A tryptophan on a helix of YjaB, a putative N-acetyltransferase from Pseudomonadota, marks the site considered here. It sits among aromatic and aliphatic side chains, and the site also takes in several strands and a loop rich in charged residues. The starting binder is a nanobody that meets this surface mostly through CDR3.

Target sequence: MKHAHGATVRAYSDTADRMQLAEIWLDASRIGHPFLTEEDLLAQQAKVRDVYLPQAENWVAEIDGKPAGFIGLIDNFIGGLFVAPAAHGHGLGKALVLHAAKLKGALEVEVYADNLSAVAFYQRMGFVELLRHAHDDEGRPLEVIRMRRAA

Starting nanobody: QVQLQESGGGLVQAGGSLRLTCALSERISRGFVVGWFRQPPGKEREFVASLFWVRDTTHYTDSVKGRFTISRDNAENTLYLQMNSLKTEDTAVYYCAAERVGNIQLPSFKDYWGQGTQVTVSS

In silico complex, binder last:
């Protein structure tokens, strides 16, 4: 895979980015959450658009001046890391994680264990498992892994 | 599993004070909006106050501004409602509630509610 060239990471602009980042979230999440229906994804997208993005500390990765991924931070916790599927293979996820690590030092994240590509990605970024839960916080039998990257 | 447990309700005279406590599970401490609702006798549940956990940003319904304070103790993972200058109109069952909005890696579709604690303000 080639690393992204011309990629930049910049601060989120609510007026410029909110709608497009919510679309990136949706497109990426269709791949990462095969257990969710389209209806579930659209309901969650509205929450991402209207509640999460205006309030989290977001950083945007661009290719050719166009948003292609983002990382949302709640202190040192990664609330979300999403790259548009069309922009995969450009190293954007790595660039966003390294940017967050520079700002925050140690990082934490939670992911579903069945999202194998996400788990593998975070392991490659130096995250290690801290703990596991057999069920998510809504009681679904979907295993959740909390992972941490040292500073 | 998100768990909410209220305490601190009781009987108090008008003009008095009470402090409600809501113990939150460790997993709820990040990425949540948490708050208090109340259900007066014979009425629908109504919003009282809320707090965005990560930034400690608060919001209040008009009838409690200046009298009630929502706060949190991040180390104890606990939400509070300090209720001062209580009025008979504040009599209600008070509920702690939460919604996870700050972890969009794990989509969430549930609101979480405690069992409620009775506050009775006598004249």
């Amino acid at each position: 895979m080639k690393h992204a060239h011309g990629a930049t990471v910049r601060a989120y602009s609510d007026t410029a980015d909110r709608m497009q980042l919510a679309e990136i979230w949706l497109d990426a999440s269709r791949i990462g959450h095969p257990f969710l229906t389209e209806e579930d994804l659209l309901a969650q997208q509205a929450k991402v658009r209207d509640v999460y993005l205006p309030q989290a500390e977001n950083w945007v990765a661009e290719i050719d001046g166009k948003p292609a991924g983002f990382i949302g931070l709640i202190d040192n916790f990664i609330g979300g890391l999403f790259v548009a599927p069309a922009a995969h293979g450009h190293g954007l996820g790595k660039a966003l994680v390294l940017h967050a690590a520079k700002l925050k030092g140690a990082l934490e994240v939670e992911v579903y264990a069945d999202n194998l590509s996400a788990v593998a990605f975070y392991q490659r970024m130096g995250f290690v498992e801290l703990l596991r839960h057999a069920h998510d916080d809504e009681g679904r039998p979907l295993e959740v892994i909390r992972m941490r990257r040292a500073a | 599993q998100v768990q909410l447990q209220e305490s601190g309700g009781g009987l108090v005279q008008a003009g008095g004070s009470l402090r409600l406590t809501c113990a939150l599970s460790e997993r709820i401490s990040r990425g949540f909006v948490v708050g208090w609702f109340r259900q007066p006798p014979g009425k629908e549940r109504e919003f009282v106050a809320s707090l965005f956990w990560v930034r400690d940003t608060t919001h209040y319904t008009d009838s409690v501004k200046g009298r009630f304070t929502i706060s949190r103790d991040n180390a104890e993972n606990t939400l509070y409602l300090q209720m001062n200058s209580l009025k008979t109109e504040d009599t209600a069952v008070y509920y702690c509630a939460a919604e996870r909005v700050g972890n969009i890696q794990l989509p969430s579709f549930k609101d979480y509610w405690g069992q409620g604690t009775q506050v009775t303000v006598s004249s």

All structures and outcomes here are computed predictions, so real binding may differ. Residues are numbered sequentially along each chain, without an antibody numbering scheme. Every swap is made in the binder, and each round is compared with the running best on which it builds.

## Round 1: G31Q

Gly31 in CDR1 only grazes target Ile74. Glutamine brings a large predicted gain and enters the running best. It rests against target Phe77, while binder Arg30 gains a salt bridge to target Asp75. The added side chain probably helps seat CDR1.

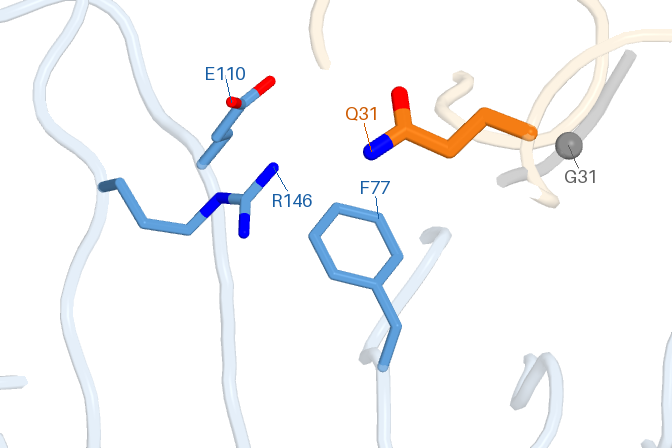
G31Q with target Phe77, Glu110 and Arg146, showing the old residue in gray, the new in orange and the target in blue. Each close-up shows one of several predicted models, with close polar atoms joined by dashes; a bond that most other predictions lack is treated as absent in the text.

## Round 2: I28V

Ile28 in CDR1 has no stable contact with the target. With valine, predicted binding is essentially unchanged, and the running best stands. Valine makes no contact either, so the missing methyl group seems unimportant.

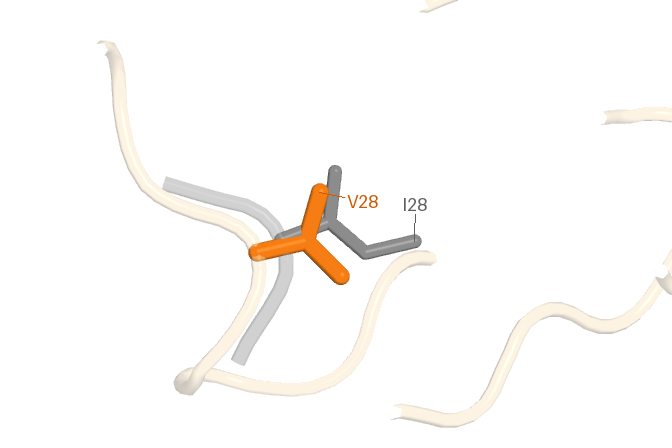
I28V, with no target residue near enough to draw.

## Round 3: K110H

Lys110 in CDR3 lies against target Glu138 and hydrogen-bonds to it through the backbone. Histidine ranks far lower. Both contacts persist, but binder Arg100 loses its salt bridge to Glu138. A mostly neutral histidine may suit this acidic stretch less than lysine does.

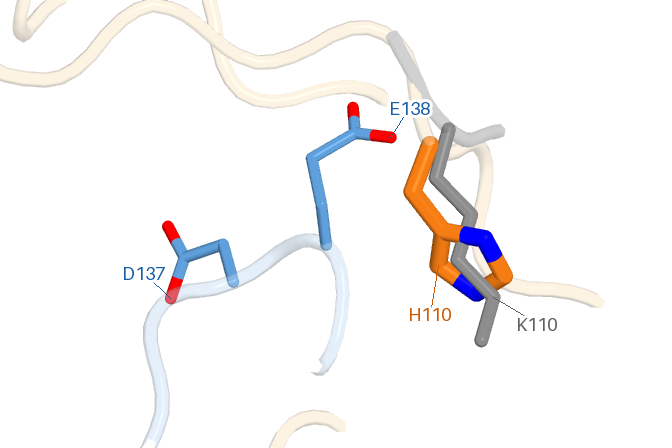
K110H beside target Asp137 and Glu138.

## Round 4: F52L+F109I

Phe52 in CDR2 touches target Gln55, and Phe109 in CDR3 meets target Leu36, Asp40 and Arg140. Predicted binding is weaker for the pair. Leu52 still reaches Gln55, while Ile109 keeps Asp40 but trades Leu36 and Arg140 for target Gln44. Smaller side chains may cover these surfaces less well, though either swap could be responsible.

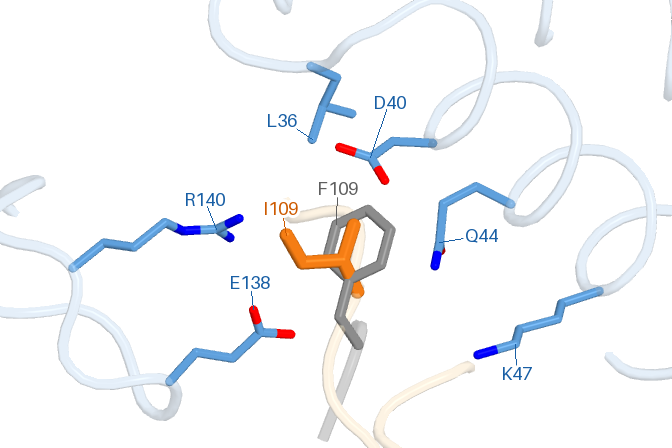
F109I among target Leu36, Asp40, Gln44 and Arg140.

## Round 5: W53L

Trp53 in CDR2 makes no lasting target contact. The leucine variant ranks higher and becomes the running best. Leu53 also stays off the target, but binder Gln31, Phe52 and Arg100 pick up target Ile74, Val51 and Glu110, respectively. Removing bulk may let the neighboring loops settle closer.

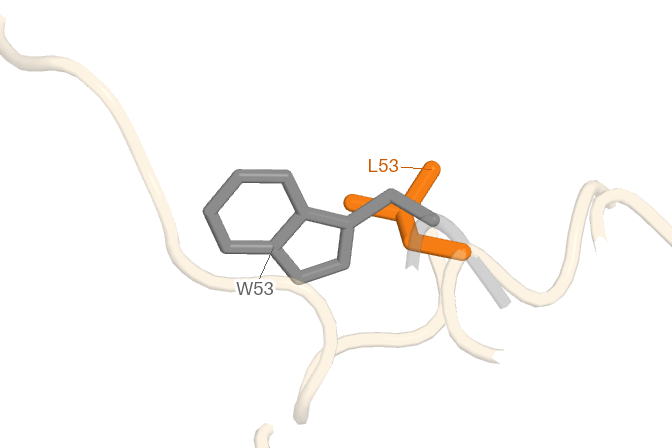
W53L, with no target residue in drawing range.

## Round 6: S108I

The backbone of Ser108 in CDR3 hydrogen-bonds to target Gln44 and Lys47. Isoleucine gives a predicted loss. Both bonds disappear, and it leans on target Asp136, Asp137 and Glu138 instead. The branched side chain probably shifts this stretch away from the target helix.

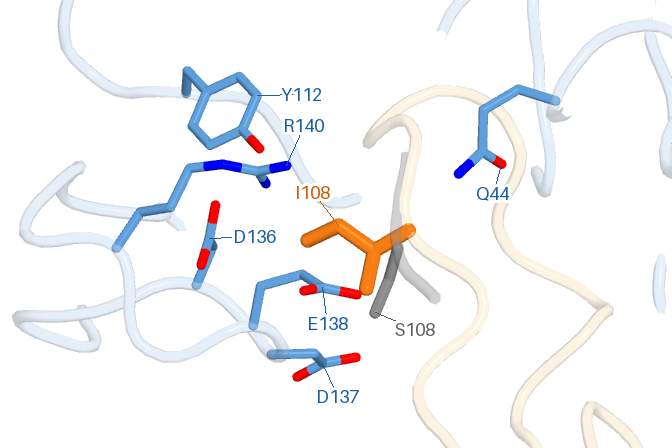
S108I with target Gln44, Asp136, Asp137 and Glu138.

## Round 7: T57I+I104L

Thr57 in CDR2 brushes target Gln55. Ile104 in CDR3 occupies a pocket formed by target Trp25, Val48, Tyr52, Phe70 and Phe82, with backbone hydrogen bonds to Trp25 and target Gly79. Predicted binding is much weaker after these swaps. Ile57 now rests on Gln55, and Leu104 stays in the pocket but loses the Trp25 bond. Different branching could displace the backbone, although neither swap is isolated.

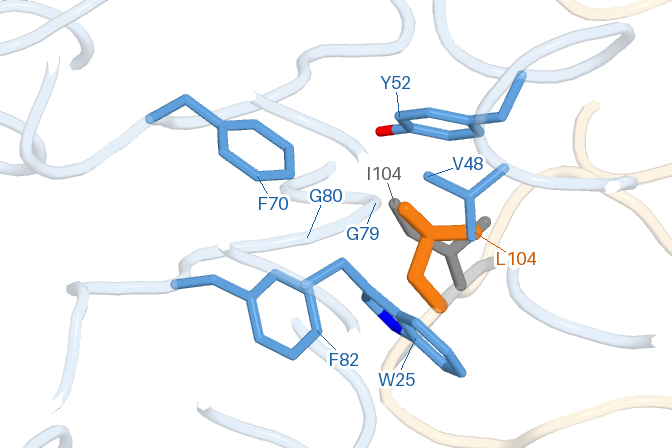
I104L amid target Trp25, Val48, Tyr52, Phe70 and Phe82.

## Round 8: Q31F+T57I

Binder Gln31 lies against target Ile74 and Phe77, while binder Thr57 skims target Gln55. The combination ranks far lower. Neither new residue holds a contact, binder Arg30 loses its salt bridge to target Asp75, and binder Phe32 moves onto the target. CDR1 appears to rearrange, but the cost cannot be assigned to one swap.

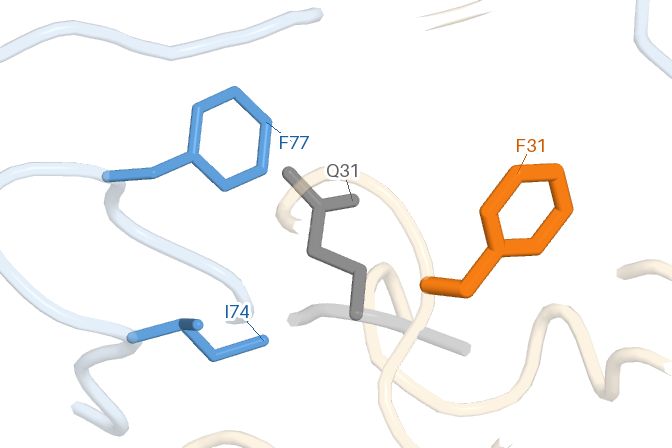
Q31F with target Ile74 and Phe77.

## Round 9: V33L

Val33 in CDR1 has no consistent target partner. Lengthening it to leucine produces a predicted loss. Leu33 finds no partner either, and binder Phe109 stops packing against target Glu138. The contacts offer no clear explanation.

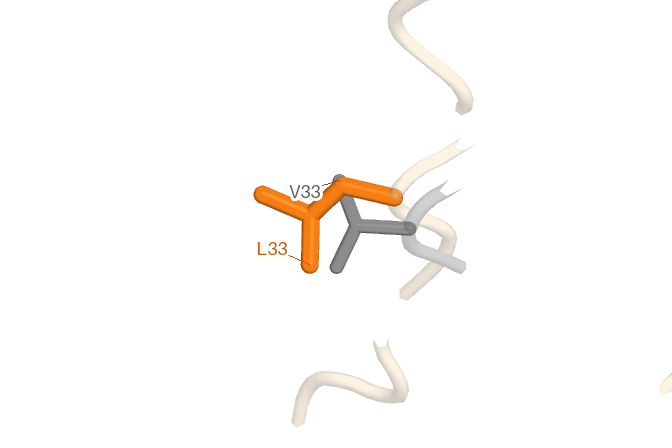
V33L, with no target residue close enough to show.

## Round 10: I104V

Binder Ile104 fills the hydrophobic pocket beside target Trp25. Valine, just one carbon smaller, causes a large predicted loss. The binder can no longer be placed reliably, so its new contacts are unknown. Together with round 7, this suggests that the pocket needs isoleucine's size and perhaps its shape.

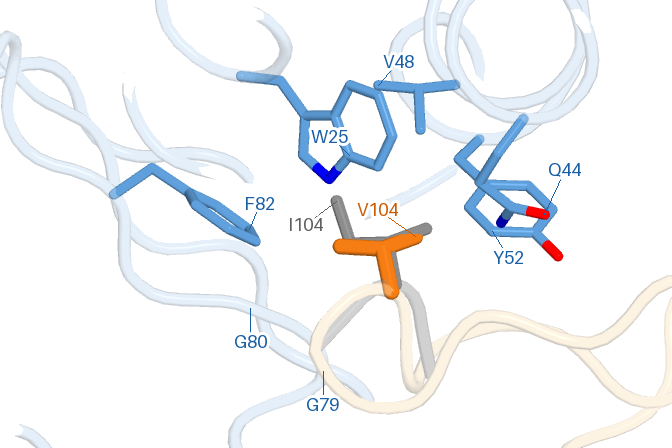
I104V with target Trp25, Val48, Tyr52 and Phe82.

## Round 11: Q31E+P107A

Binder Gln31 touches target Ile74 and Phe77, and Pro107 in CDR3 nestles against target His33, Leu36 and Gln44. This variant ranks much lower. Glu31 keeps both partners and Ala107 stays against His33 and Leu36, but binder Ser108 loses its backbone bonds to the helix. Lost proline rigidity, added negative charge or both may be responsible.

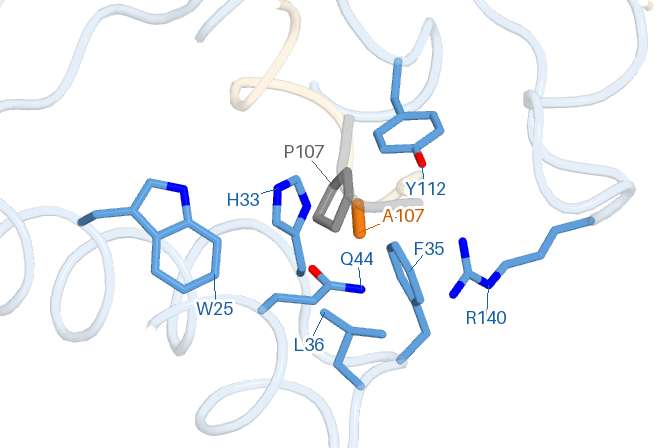
P107A near target His33, Phe35, Leu36 and Gln44.

## Round 12: L106M

Leu106 in CDR3 lies across target Glu110, Val111, Tyr112 and Val144. With methionine, predicted binding is weaker. Those partners remain, but binder Asn103 loses its hydrogen bond to Glu110. The more flexible side chain may brace the loop less firmly.

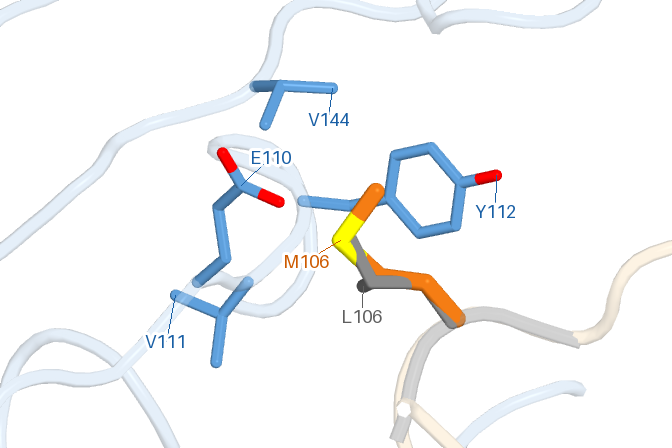
L106M against target Glu110, Val111, Tyr112 and Val144.

## Round 13: G102V

Gly102 in CDR3 lightly contacts target Tyr52, Ile74, Phe77 and Gly79. A large predicted loss follows the swap, and no dependable binding arrangement emerges. There is probably too little room for valine, or the loop needs backbone angles that favor glycine.

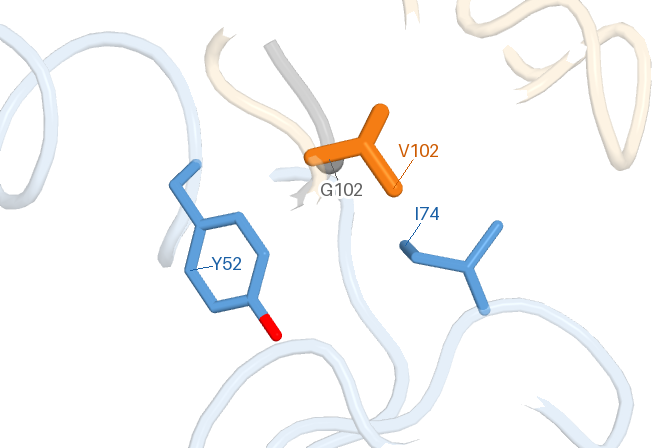
G102V with target Tyr52 and Ile74.

## Round 14: N103H

Asn103 in CDR3 rests on target Phe77 and hydrogen-bonds to target Glu110. Predicted binding is far weaker with histidine. The ring keeps the packing but drops the bond, suggesting that the compact amide is better shaped to serve both partners.

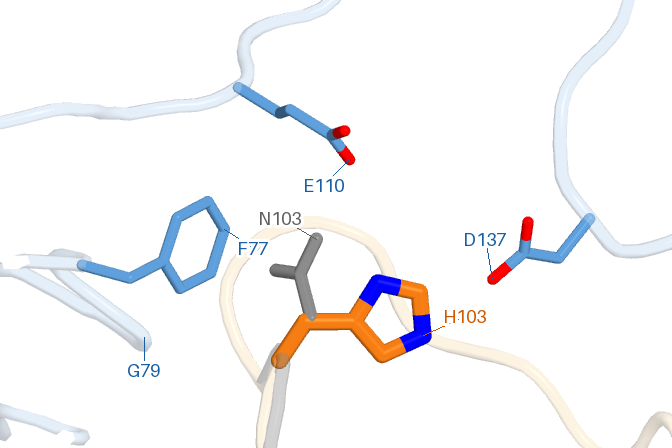
N103H beside target Phe77, Gly79, Glu110 and Asp137.

## Round 15: R100L

Arg100 in CDR3 forms salt bridges with target Glu110 and Asp137. Leucine ranks lower. It touches Asp137 but cannot pair with either charge, which likely accounts for the drop.

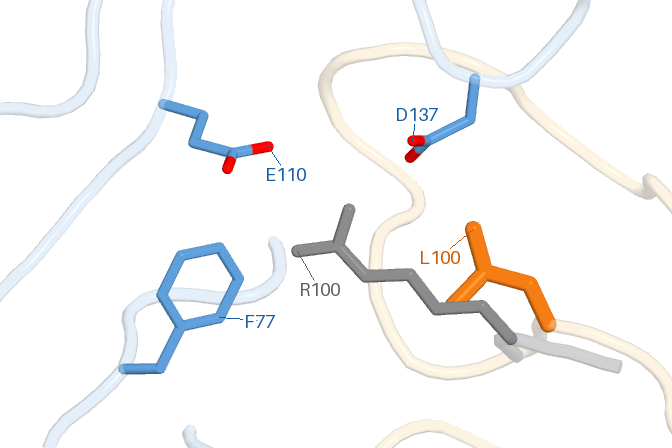
R100L with target Phe77, Glu110 and Asp137.

## Round 16: I28V+D56G

Neither Ile28 in CDR1 nor Asp56 in CDR2 steadily contacts the target. The pair yields a predicted gain, and both swaps join the running best. The new residues also stay clear, while binder Ser108 adds packing and a hydrogen bond to target Glu138. I28V alone is neutral on the earlier design in round 2, so D56G is the likelier contributor, perhaps by easing the CDR2 turn or removing a negative charge.

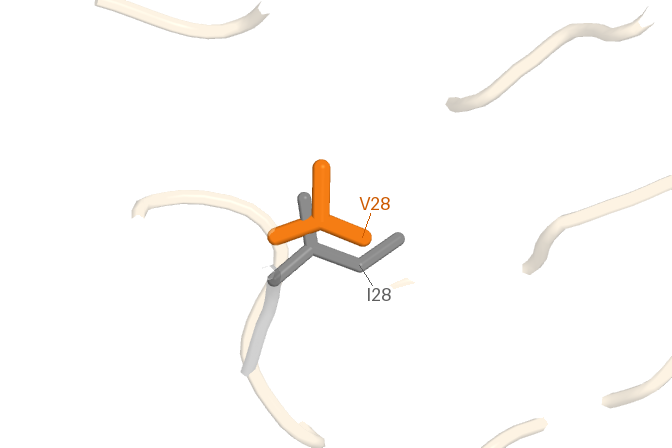
I28V, with no target residue near enough to appear.

## Round 17: Q105M

Gln105 in CDR3 touches target Gly80 and makes backbone hydrogen bonds to target His33 and Gly79, while its side chain bonds to the backbone of target Leu81. Methionine ranks far lower, and the binder's placement becomes uncertain. Similar length apparently cannot replace the amide's hydrogen bonding.

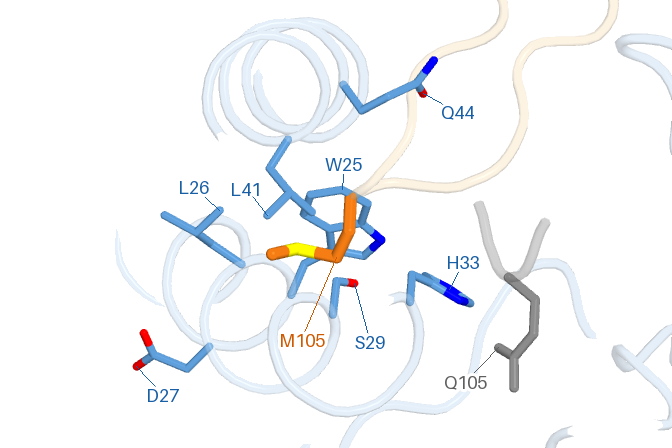
Q105M laid onto the earlier design's pose, with target Trp25, His33, Leu41 and Gln44.

## Round 18: R100F

Binder Arg100 bridges target Glu110 and Asp137, close to the like charge of target Arg146. The predicted loss with phenylalanine is large. The ring only skims target Lys47 and Asp137, and binder Asn103 loses its bond to Glu110. As with leucine, the missing charge probably matters, and the rigid ring may also fit poorly.

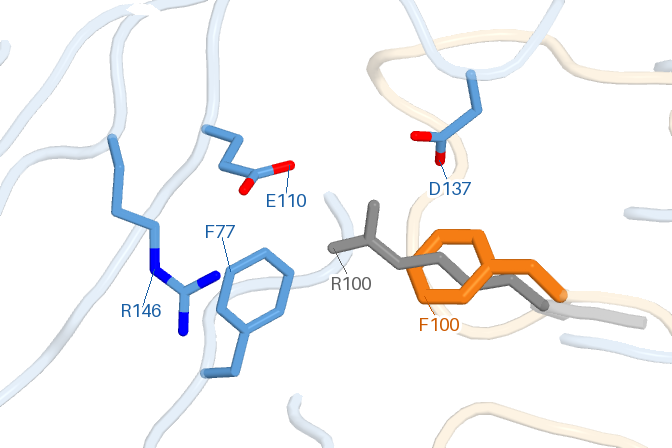
R100F with target Phe77, Glu110, Asp137 and Arg146.

## The resulting design and what YjaB favors

The overall best carries I28V+G31Q+W53L+D56G. It ranks far higher than the starting nanobody, and its interface is predicted with confidence.

Final sequence: QVQLQESGGGLVQAGGSLRLTCALSERVSRQFVVGWFRQPPGKEREFVASLFLVRGTTHYTDSVKGRFTISRDNAENTLYLQMNSLKTEDTAVYYCAAERVGNIQLPSFKDYWGQGTQVTVSS

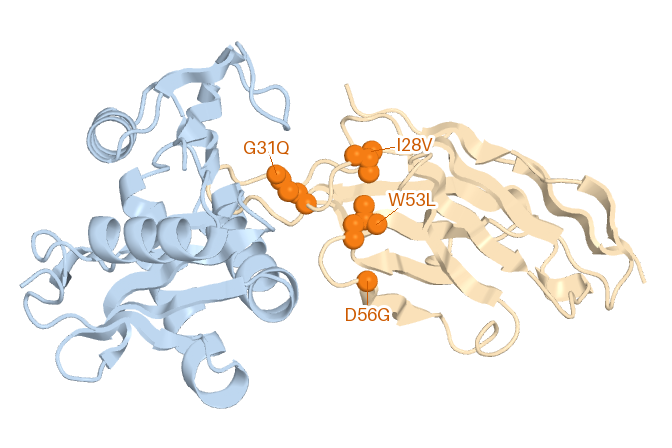
The whole final complex, with the target pale blue, the binder pale orange and side chains changed from the start as orange spheres.

The predictions favor keeping the original CDR3, which carries most of the interface. Binder Ile104 suits the pocket at target Trp25, with tiny Gly102 nearby. The amides of binder Asn103 and Gln105 supply hydrogen bonds to target Glu110 and Leu81, and binder Leu106 covers the adjacent strands. Positive side chains at binder positions 100 and 110 complement the target's acidic residues, and small, polar Ser108 keeps the binder's backbone bonded to the helix. Binder Phe52, Pro107 and Phe109 also look worth keeping, though that evidence comes only from paired swaps.

The predicted gains lie in the other two loops: glutamine at 31 against target Ile74 and Phe77, leucine at 53 and probably glycine at 56, the latter two apparently acting indirectly. The predictions argue against adding bulk at binder positions 33, 102 or 108, shortening Ile104, putting methionine at 106, or replacing the amides and positive charges that CDR3 presents to the target.